Scientist: The target is a flagellar FlbD family protein from Actinomycetota, possibly just one domain of it: MIMLTRLSGQAFALNSDLIERAEATPDTVVTLVDGTKHVVSESVAEVAQRVKSFRASVLALATDFEADQGGVPSLRLLPSDPAGN

The starting antibody Fv, numbered sequentially along its heavy (H:) and light (L:) chains, is: VH: DVQLQESGPSLVKPSQTLSLTCSVTGDSITNDIWSWIRKFPGNRLEYMGYVFDEDTLYYNPSLKSRISITRDTSKNQYYLDLNSVTTEDTATYYCANHPFDYWGQGTLVTVSA VL: DIVLTQSPATLSVTPGNSVSLSCRASQSVESSLHWYQQKSHESPRLLIKYASERASGIPSRFSGSGSGTDFTLSINSVETEDFGMYFCQQSKERPLTFGGGTKLEIK

Predicted structure:
Amino acid sequence: MIMLTRLSGQAFALNSDLIERAEATPDTVVTLVDGTKHVVSESVAEVAQRVKSFRASVLALATDFEADQGGVPSLRLLPSDPAGN
Amino acid sequence: DVQLQESGPSLVKPSQTLSLTCSVTGDSITNDIWSWIRKFPGNRLEYMGYVFDEDTLYYNPSLKSRISITRDTSKNQYYLDLNSVTTEDTATYYCANHPFDYWGQGTLVTVSA
Amino acid sequence: DIVLTQSPATLSVTPGNSVSLSCRASQSVESSLHWYQQKSHESPRLLIKYASERASGIPSRFSGSGSGTDFTLSINSVETEDFGMYFCQQSKERPLTFGGGTKLEIK
């Protein structure tokens, strides 16, 4: 979920995986994959940055889960221990 | 398929209010942003404004004291009201989404005494 | 308000020939310039968005170019269904404005 702002100033959360495109006409219009539209106060660049930041944070968390389960990254200790070996 | 159809009077007297309806089928009007655009004699197009909801709308400053764009989600319709019309408001009026992927057929409105 | 000036006002062409239509903005609109076709008794149809991107379902004989203030719509090998009015429209600033149109007609 990313946080966006209506022109009224009201915040709302949007599932960024549903965004098909964002366009300035000149208000920023976010179009979802089902064709639903939202007008937001953020610029197209700001929407793009928030999607990028969200995906980066998800990747960082997944990397932490791998390190936590396997010990050292991509390495595992021997003999029969595949994780950290 | 999304379809838009304008309806309303074809003749309006000067100083009256021009009122048009756009009926939308194939999708809910809550899912898009809805515009009015008019084409004058001589092929000049003018963007009039849009509505998304009661708090999210825009009117062209050239019309802002005379124009109102509203919607009724229960009827799946949105409306144009243009007050104090003159013969210079004679035009073909189009409803369209925003930005303009879907257009109605247009309705000619003549303003004359 | 940003004024869009289209030229020529009327362009006569024999089917099979290529044409170019001009749109000039009174100030930079960057790439926020779109092209529409309107045939007689029909609604406008979006052809080109953002100066050069063809809309879905638009034949490849239509192309757009330009940025800033000078824009061109090109139609390669004009077909009989291409005759009608062509309008440019900017979405850089409020209010959204349209050009005065170019009529493409059979020679």

Colleague: Every structure and binding effect here is a computational prediction, with none measured in a laboratory.

Scientist: After H:P99W, does the Fv bind more or less avidly?

Colleague: Neither, according to the prediction. H:Pro99 in CDR-H3 rests on target Thr25, and tryptophan also reaches Glu23, Val29 and Lys37. However, H:Asn31 and H:Asp32 lose their bonds to Lys37, which may cancel the gain. The starting design stays as the current lead.

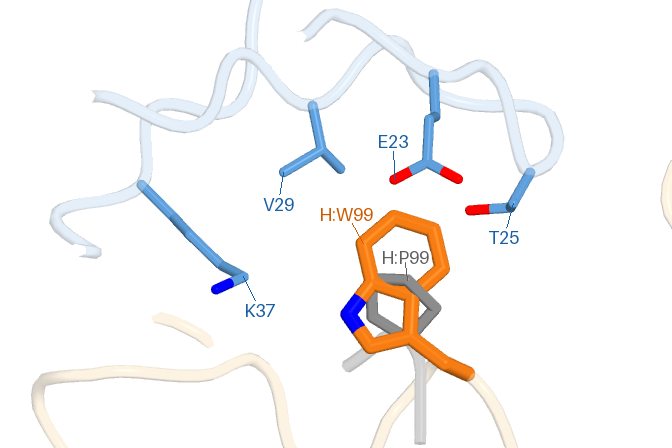
H:P99W (old side chain gray, new orange) with target Glu23, Thr25, Val29 and Lys37 (blue). These views use one predicted model apiece and draw its polar contacts as dashes; a bond that most other predictions lack is treated as absent in the text.

Scientist: How does H:Y50G/H:H98Y affect the favourability of binding?

Colleague: It is predicted to be about the same. Glycine in CDR-H2 gives up a hydrogen bond to target Asp27. H:Tyr98 keeps histidine's bonds to Thr25 and the Lys37 backbone while adding packing against Thr25 and Val29. These effects may offset each other, and neither mutation is kept.

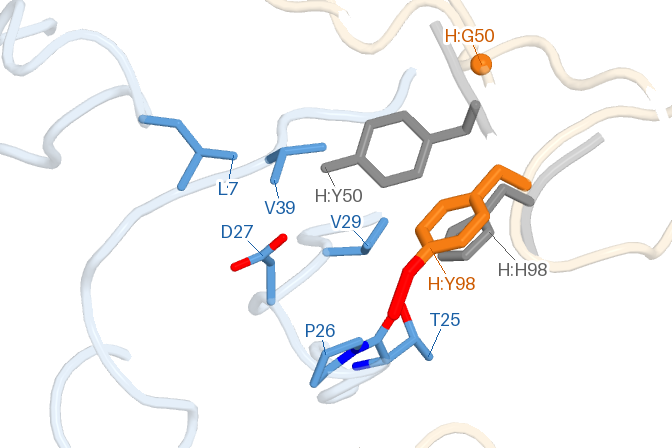
H:Y50G/H:H98Y with target Thr25, Asp27 and Val29.

Scientist: How does H:P99M/L:E93L compare with the current lead?

Colleague: It is expected to bind worse, so it is dropped. H:Pro99 lies against target Thr25, while L:Glu93 in CDR-L3 only grazes Pro26. The mutant's placement is too uncertain to show which mutation hurts.

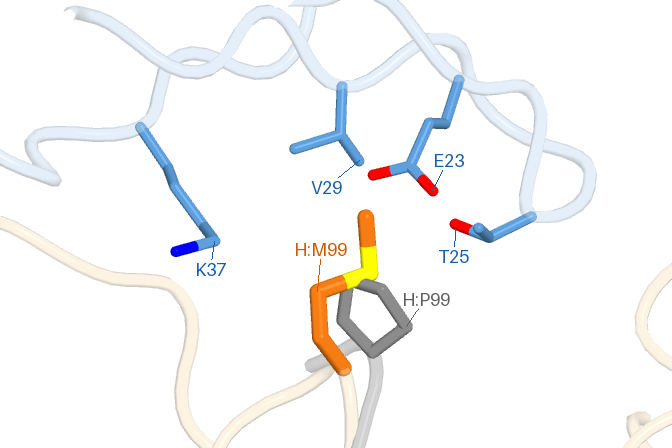
H:P99M with target Glu23, Thr25, Val29 and Lys37.

Scientist: Does H:F52L/L:L96I hold on as well as before?

Colleague: Even better, in the model, and it becomes the current lead. H:52 in CDR-H2 skims the target with either side chain. In CDR-L3, isoleucine packs against target Pro26, which leucine only brushed. Branching nearer the backbone may suit that nonpolar ring, though neither mutation is tested alone. The gain comes despite H:Asn31 and H:Asp32 losing their bonds to Lys37.

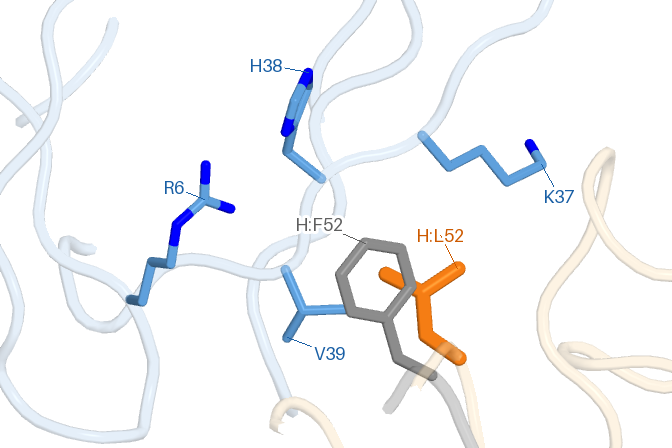
H:F52L with target Arg6, Lys37, His38 and Val39.

Scientist: Is binding more or less avid after H:H98D/L:A55L?

Colleague: Far less avid, the prediction says, with no reliable pose, so both are discarded. H:His98 packs against target Thr25 and hydrogen-bonds to its side chain and backbone, while L:Ala55 in CDR-L2 has no lasting contact. A short, charged aspartate may be a poor substitute for the ring, but the leucine could contribute too.

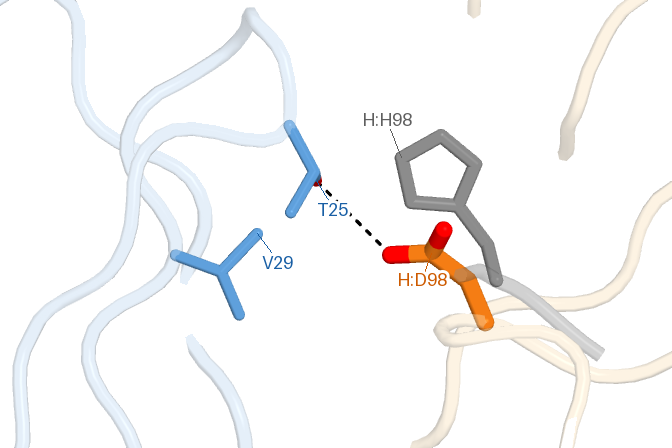
H:H98D with target Thr25 and Val29.

Scientist: What does H:D55E do to the binding energetics?

Colleague: The computed effect is negligible. The CDR-H2 aspartate only brushes target Ser8, and the longer glutamate finds no steady partner. The position looks peripheral, and aspartate stays.

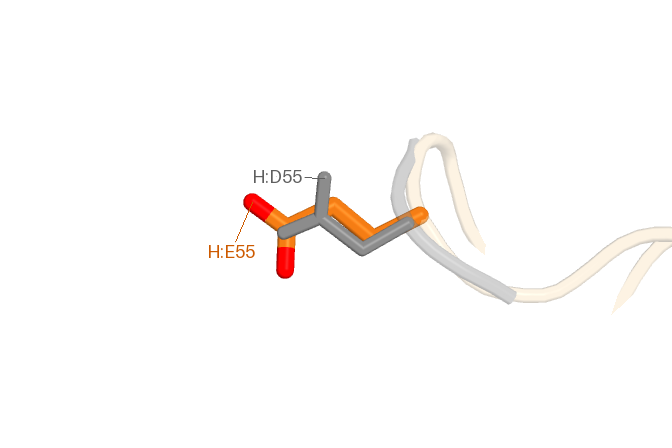
H:D55E, with no target residue near enough to draw.

Scientist: How does H:D32N/L:R94K measure up to the current lead?

Colleague: Its predicted binding is worse, and it is set aside. In CDR-L3, lysine preserves arginine's packing on target Pro26 and salt bridge to Asp27. In CDR-H1, asparagine largely loses aspartate's contact with Lys37. Removing a negative charge beside that lysine is a plausible, though unisolated, cause.

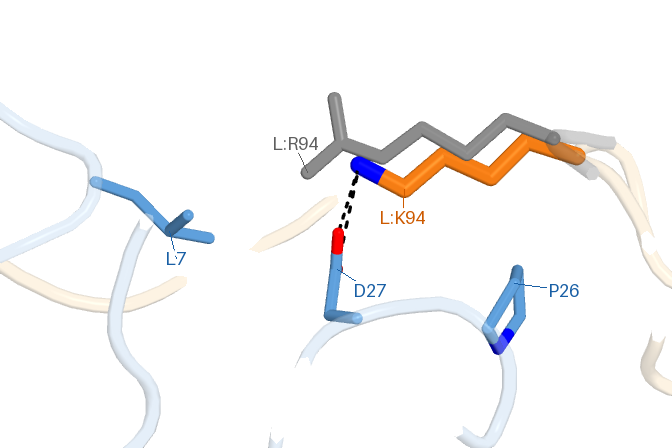
L:R94K with target Leu7, Pro26 and Asp27.

Scientist: Does the L:R94W mutant keep its grip?

Colleague: Yes, its modelled grip is stronger, making it the current lead. Tryptophan trades the salt bridge to target Asp27 for a hydrogen bond and packs against both Pro26 and Asp27. Its broad ring probably covers this loop better while still offering a donor. H:Asn31 and H:Asp32 also regain their bonds to Lys37, although hydrogen bonds to Glu23 and the Thr25 backbone are lost elsewhere.

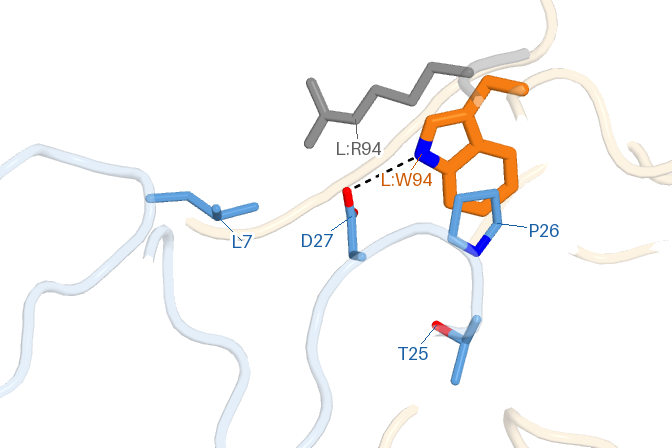
L:R94W with target Leu7, Thr25, Pro26 and Asp27.

Scientist: Does H:Y50W/L:I96Y make the Fv more or less avid?

Colleague: Much less avid, by prediction, so neither is kept. H:Tyr50 packs on and hydrogen-bonds to target Asp27, and L:Ile96 meets neighbouring Pro26. Enlarging both may crowd that loop, but the mutant has no dependable pose to confirm it.

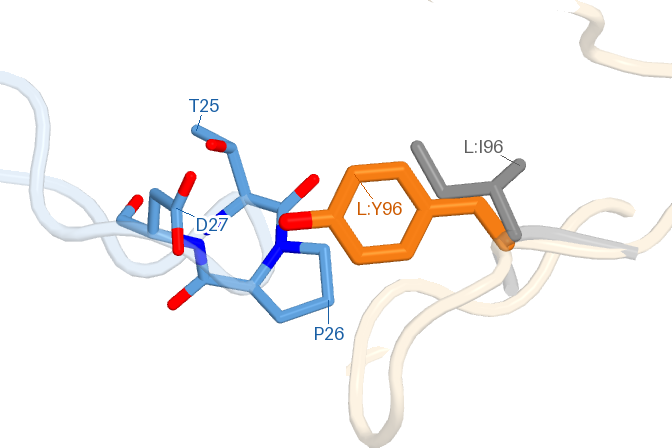
L:I96Y, overlaid on the earlier design's pose, with target Thr25, Pro26 and Asp27.

Scientist: How does binding favourability respond to H:T56Y?

Colleague: It falls sharply in the prediction, and threonine stays. In the current lead, this CDR-H2 residue nestles against target Leu7 and Val39. Tyrosine keeps Leu7 and reaches Ser8, hydrogen-bonding to its backbone, but leaves Val39. A compact side chain apparently fits between those hydrophobic residues better, and the new bond does not compensate.

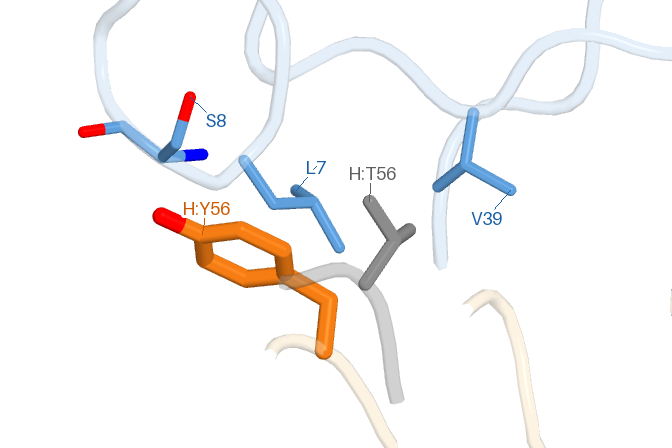
H:T56Y with target Leu7, Ser8 and Val39.

Scientist: Where does H:N97D/L:E93W stand against the current lead?

Colleague: It is computed to bind worse and is not adopted. H:97 in CDR-H3 only grazes target Lys37, before and after, so the new charge makes no salt bridge. L:93 likewise stays at the fringe of Pro26. These contacts do not explain the decline.

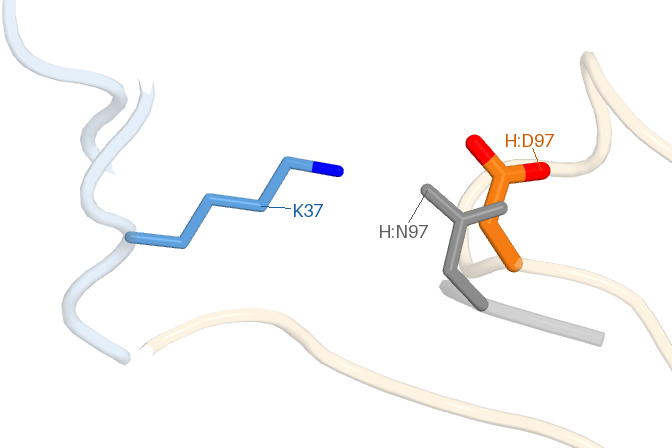
H:N97D with target Lys37.

Scientist: Does L:S91T hold the target as well as before?

Colleague: Just as well, the model suggests. Serine and threonine in CDR-L3 both sit against target Thr25. Nearby hydrogen bonds shift, with L:Tyr50 swapping the Ala24 backbone for Glu23. The extra methyl seems tolerated without helping, so serine remains.

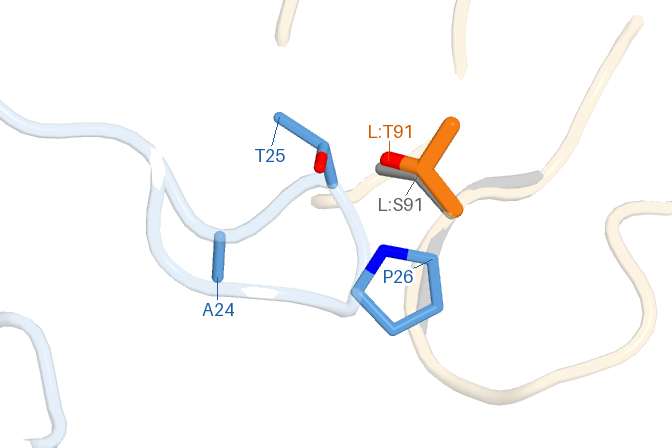
L:S91T with target Ala24, Thr25 and Pro26.

Scientist: Is the Fv more or less avid with H:N31W/H:Y50I?

Colleague: It is predicted to be far less avid and is rejected. H:Asn31 in CDR-H1 bonds backbone to backbone with target Lys37, and H:Tyr50 engages Asp27. Isoleucine cannot make tyrosine's hydrogen bond, but neither could glycine in an earlier, tolerated pair. With no trustworthy pose, the cause is unresolved.

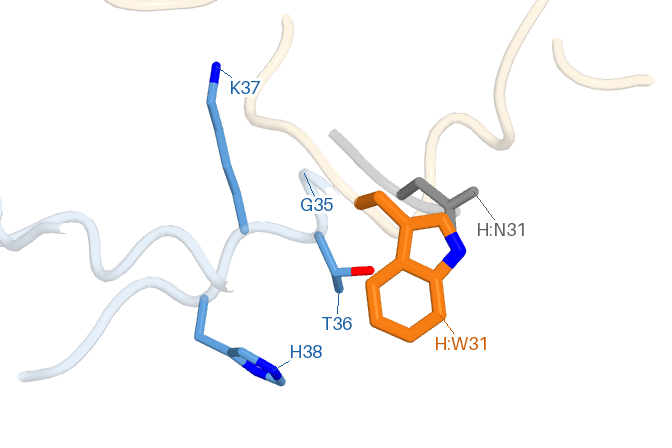
H:N31W, overlaid on the earlier design's pose, with target Gly35, Thr36, Lys37 and His38.

Scientist: How does H:N31R/L:S91A change the thermodynamics of binding?

Colleague: Predicted binding becomes more favourable, and this is now the current lead. H:Arg31 keeps the backbone bond to target Lys37 and adds a salt bridge to Asp34, a natural partner for a long, positive side chain. L:Ala91 still packs on Thr25, so that contact needs no hydroxyl. The salt bridge is an appealing explanation, but the two mutations cannot be separated.

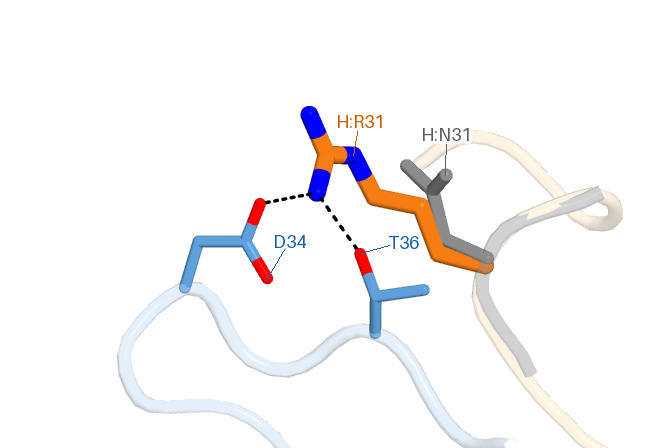
H:N31R with target Asp34 and Thr36.

Scientist: How does L:A91L/L:W94Y compare?

Colleague: It binds worse than the current lead in the model, so both are dropped. Leucine still touches target Thr25, and tyrosine reproduces tryptophan's contacts with Pro26 and Asp27, but H:Tyr50 stops packing on Asp27. Leucine may be too bulky, or the smaller ring may cover the loop less well.

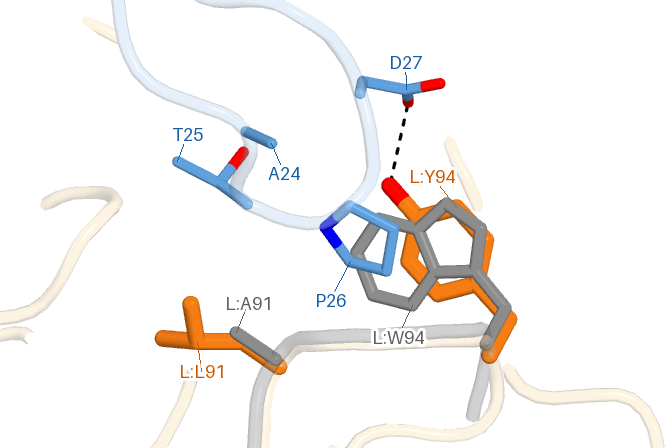
L:A91L/L:W94Y with target Ala24, Thr25, Pro26 and Asp27.

Scientist: Does L:W94R/L:I96L hold on as well as the current lead?

Colleague: No, its predicted hold is far weaker, and it is not kept. Both mutations restore starting residues. Arginine recovers the salt bridge to target Asp27 but loses tryptophan's packing on the loop. Leucine still meets Pro26, while L:Tyr50 stops packing on Glu23. This fits the earlier gain from tryptophan alone.

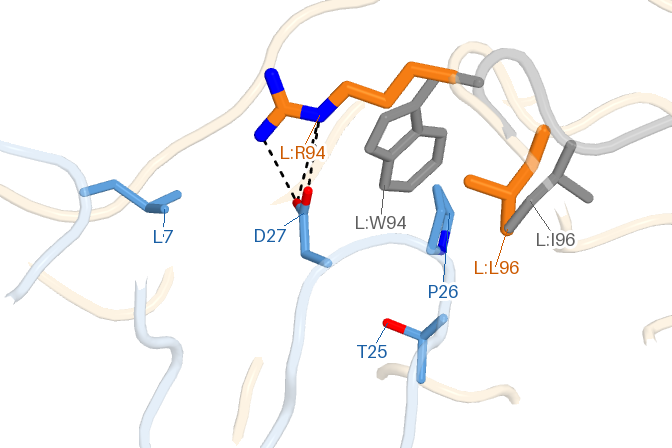
L:W94R/L:I96L with target Leu7, Thr25, Pro26 and Asp27.

Scientist: Which design is best overall?

Colleague: The one carrying H:N31R/H:F52L/L:S91A/L:R94W/L:L96I. It is predicted to bind far better than the start, with moderate confidence in its interface: VH: DVQLQESGPSLVKPSQTLSLTCSVTGDSITRDIWSWIRKFPGNRLEYMGYVLDEDTLYYNPSLKSRISITRDTSKNQYYLDLNSVTTEDTATYYCANHPFDYWGQGTLVTVSA VL: DIVLTQSPATLSVTPGNSVSLSCRASQSVESSLHWYQQKSHESPRLLIKYASERASGIPSRFSGSGSGTDFTLSINSVETEDFGMYFCQQAKEWPITFGGGTKLEIK

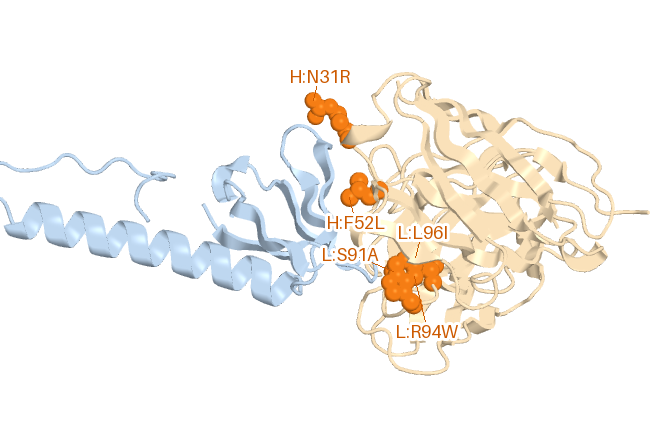
The final complex, with the target pale blue, the Fv pale orange and the mutated side chains as orange spheres.

Scientist: What does this target want from a binder?

Colleague: The predictions favor close packing around its Thr25–Pro26–Asp27 loop. The clearest gain is tryptophan at L:94, which combines a broad ring with a hydrogen bond. The best design supports it with isoleucine at L:96, a small residue at L:91, a hydrogen-bonding ring at H:98 and proline at H:99. H:Tyr50 bonds to target Asp27, and L:Tyr50 to Glu23.

Beside the target's strands, they favor compact H:Thr56 against Leu7 and Val39, with hydrophobic H:Ile33 over Val29, Lys37 and Val39. Charges pair up too, H:Arg31 with Asp34 and H:Asp32 with Lys37.

They disfavor tyrosine at H:56 and a return to arginine at L:94. Paired mutations also suggest avoiding aspartate at H:98, loss of charge at H:32 and enlarging H:50 and L:96 together. Extra contacts alone, as with H:Trp99, need not improve predicted binding.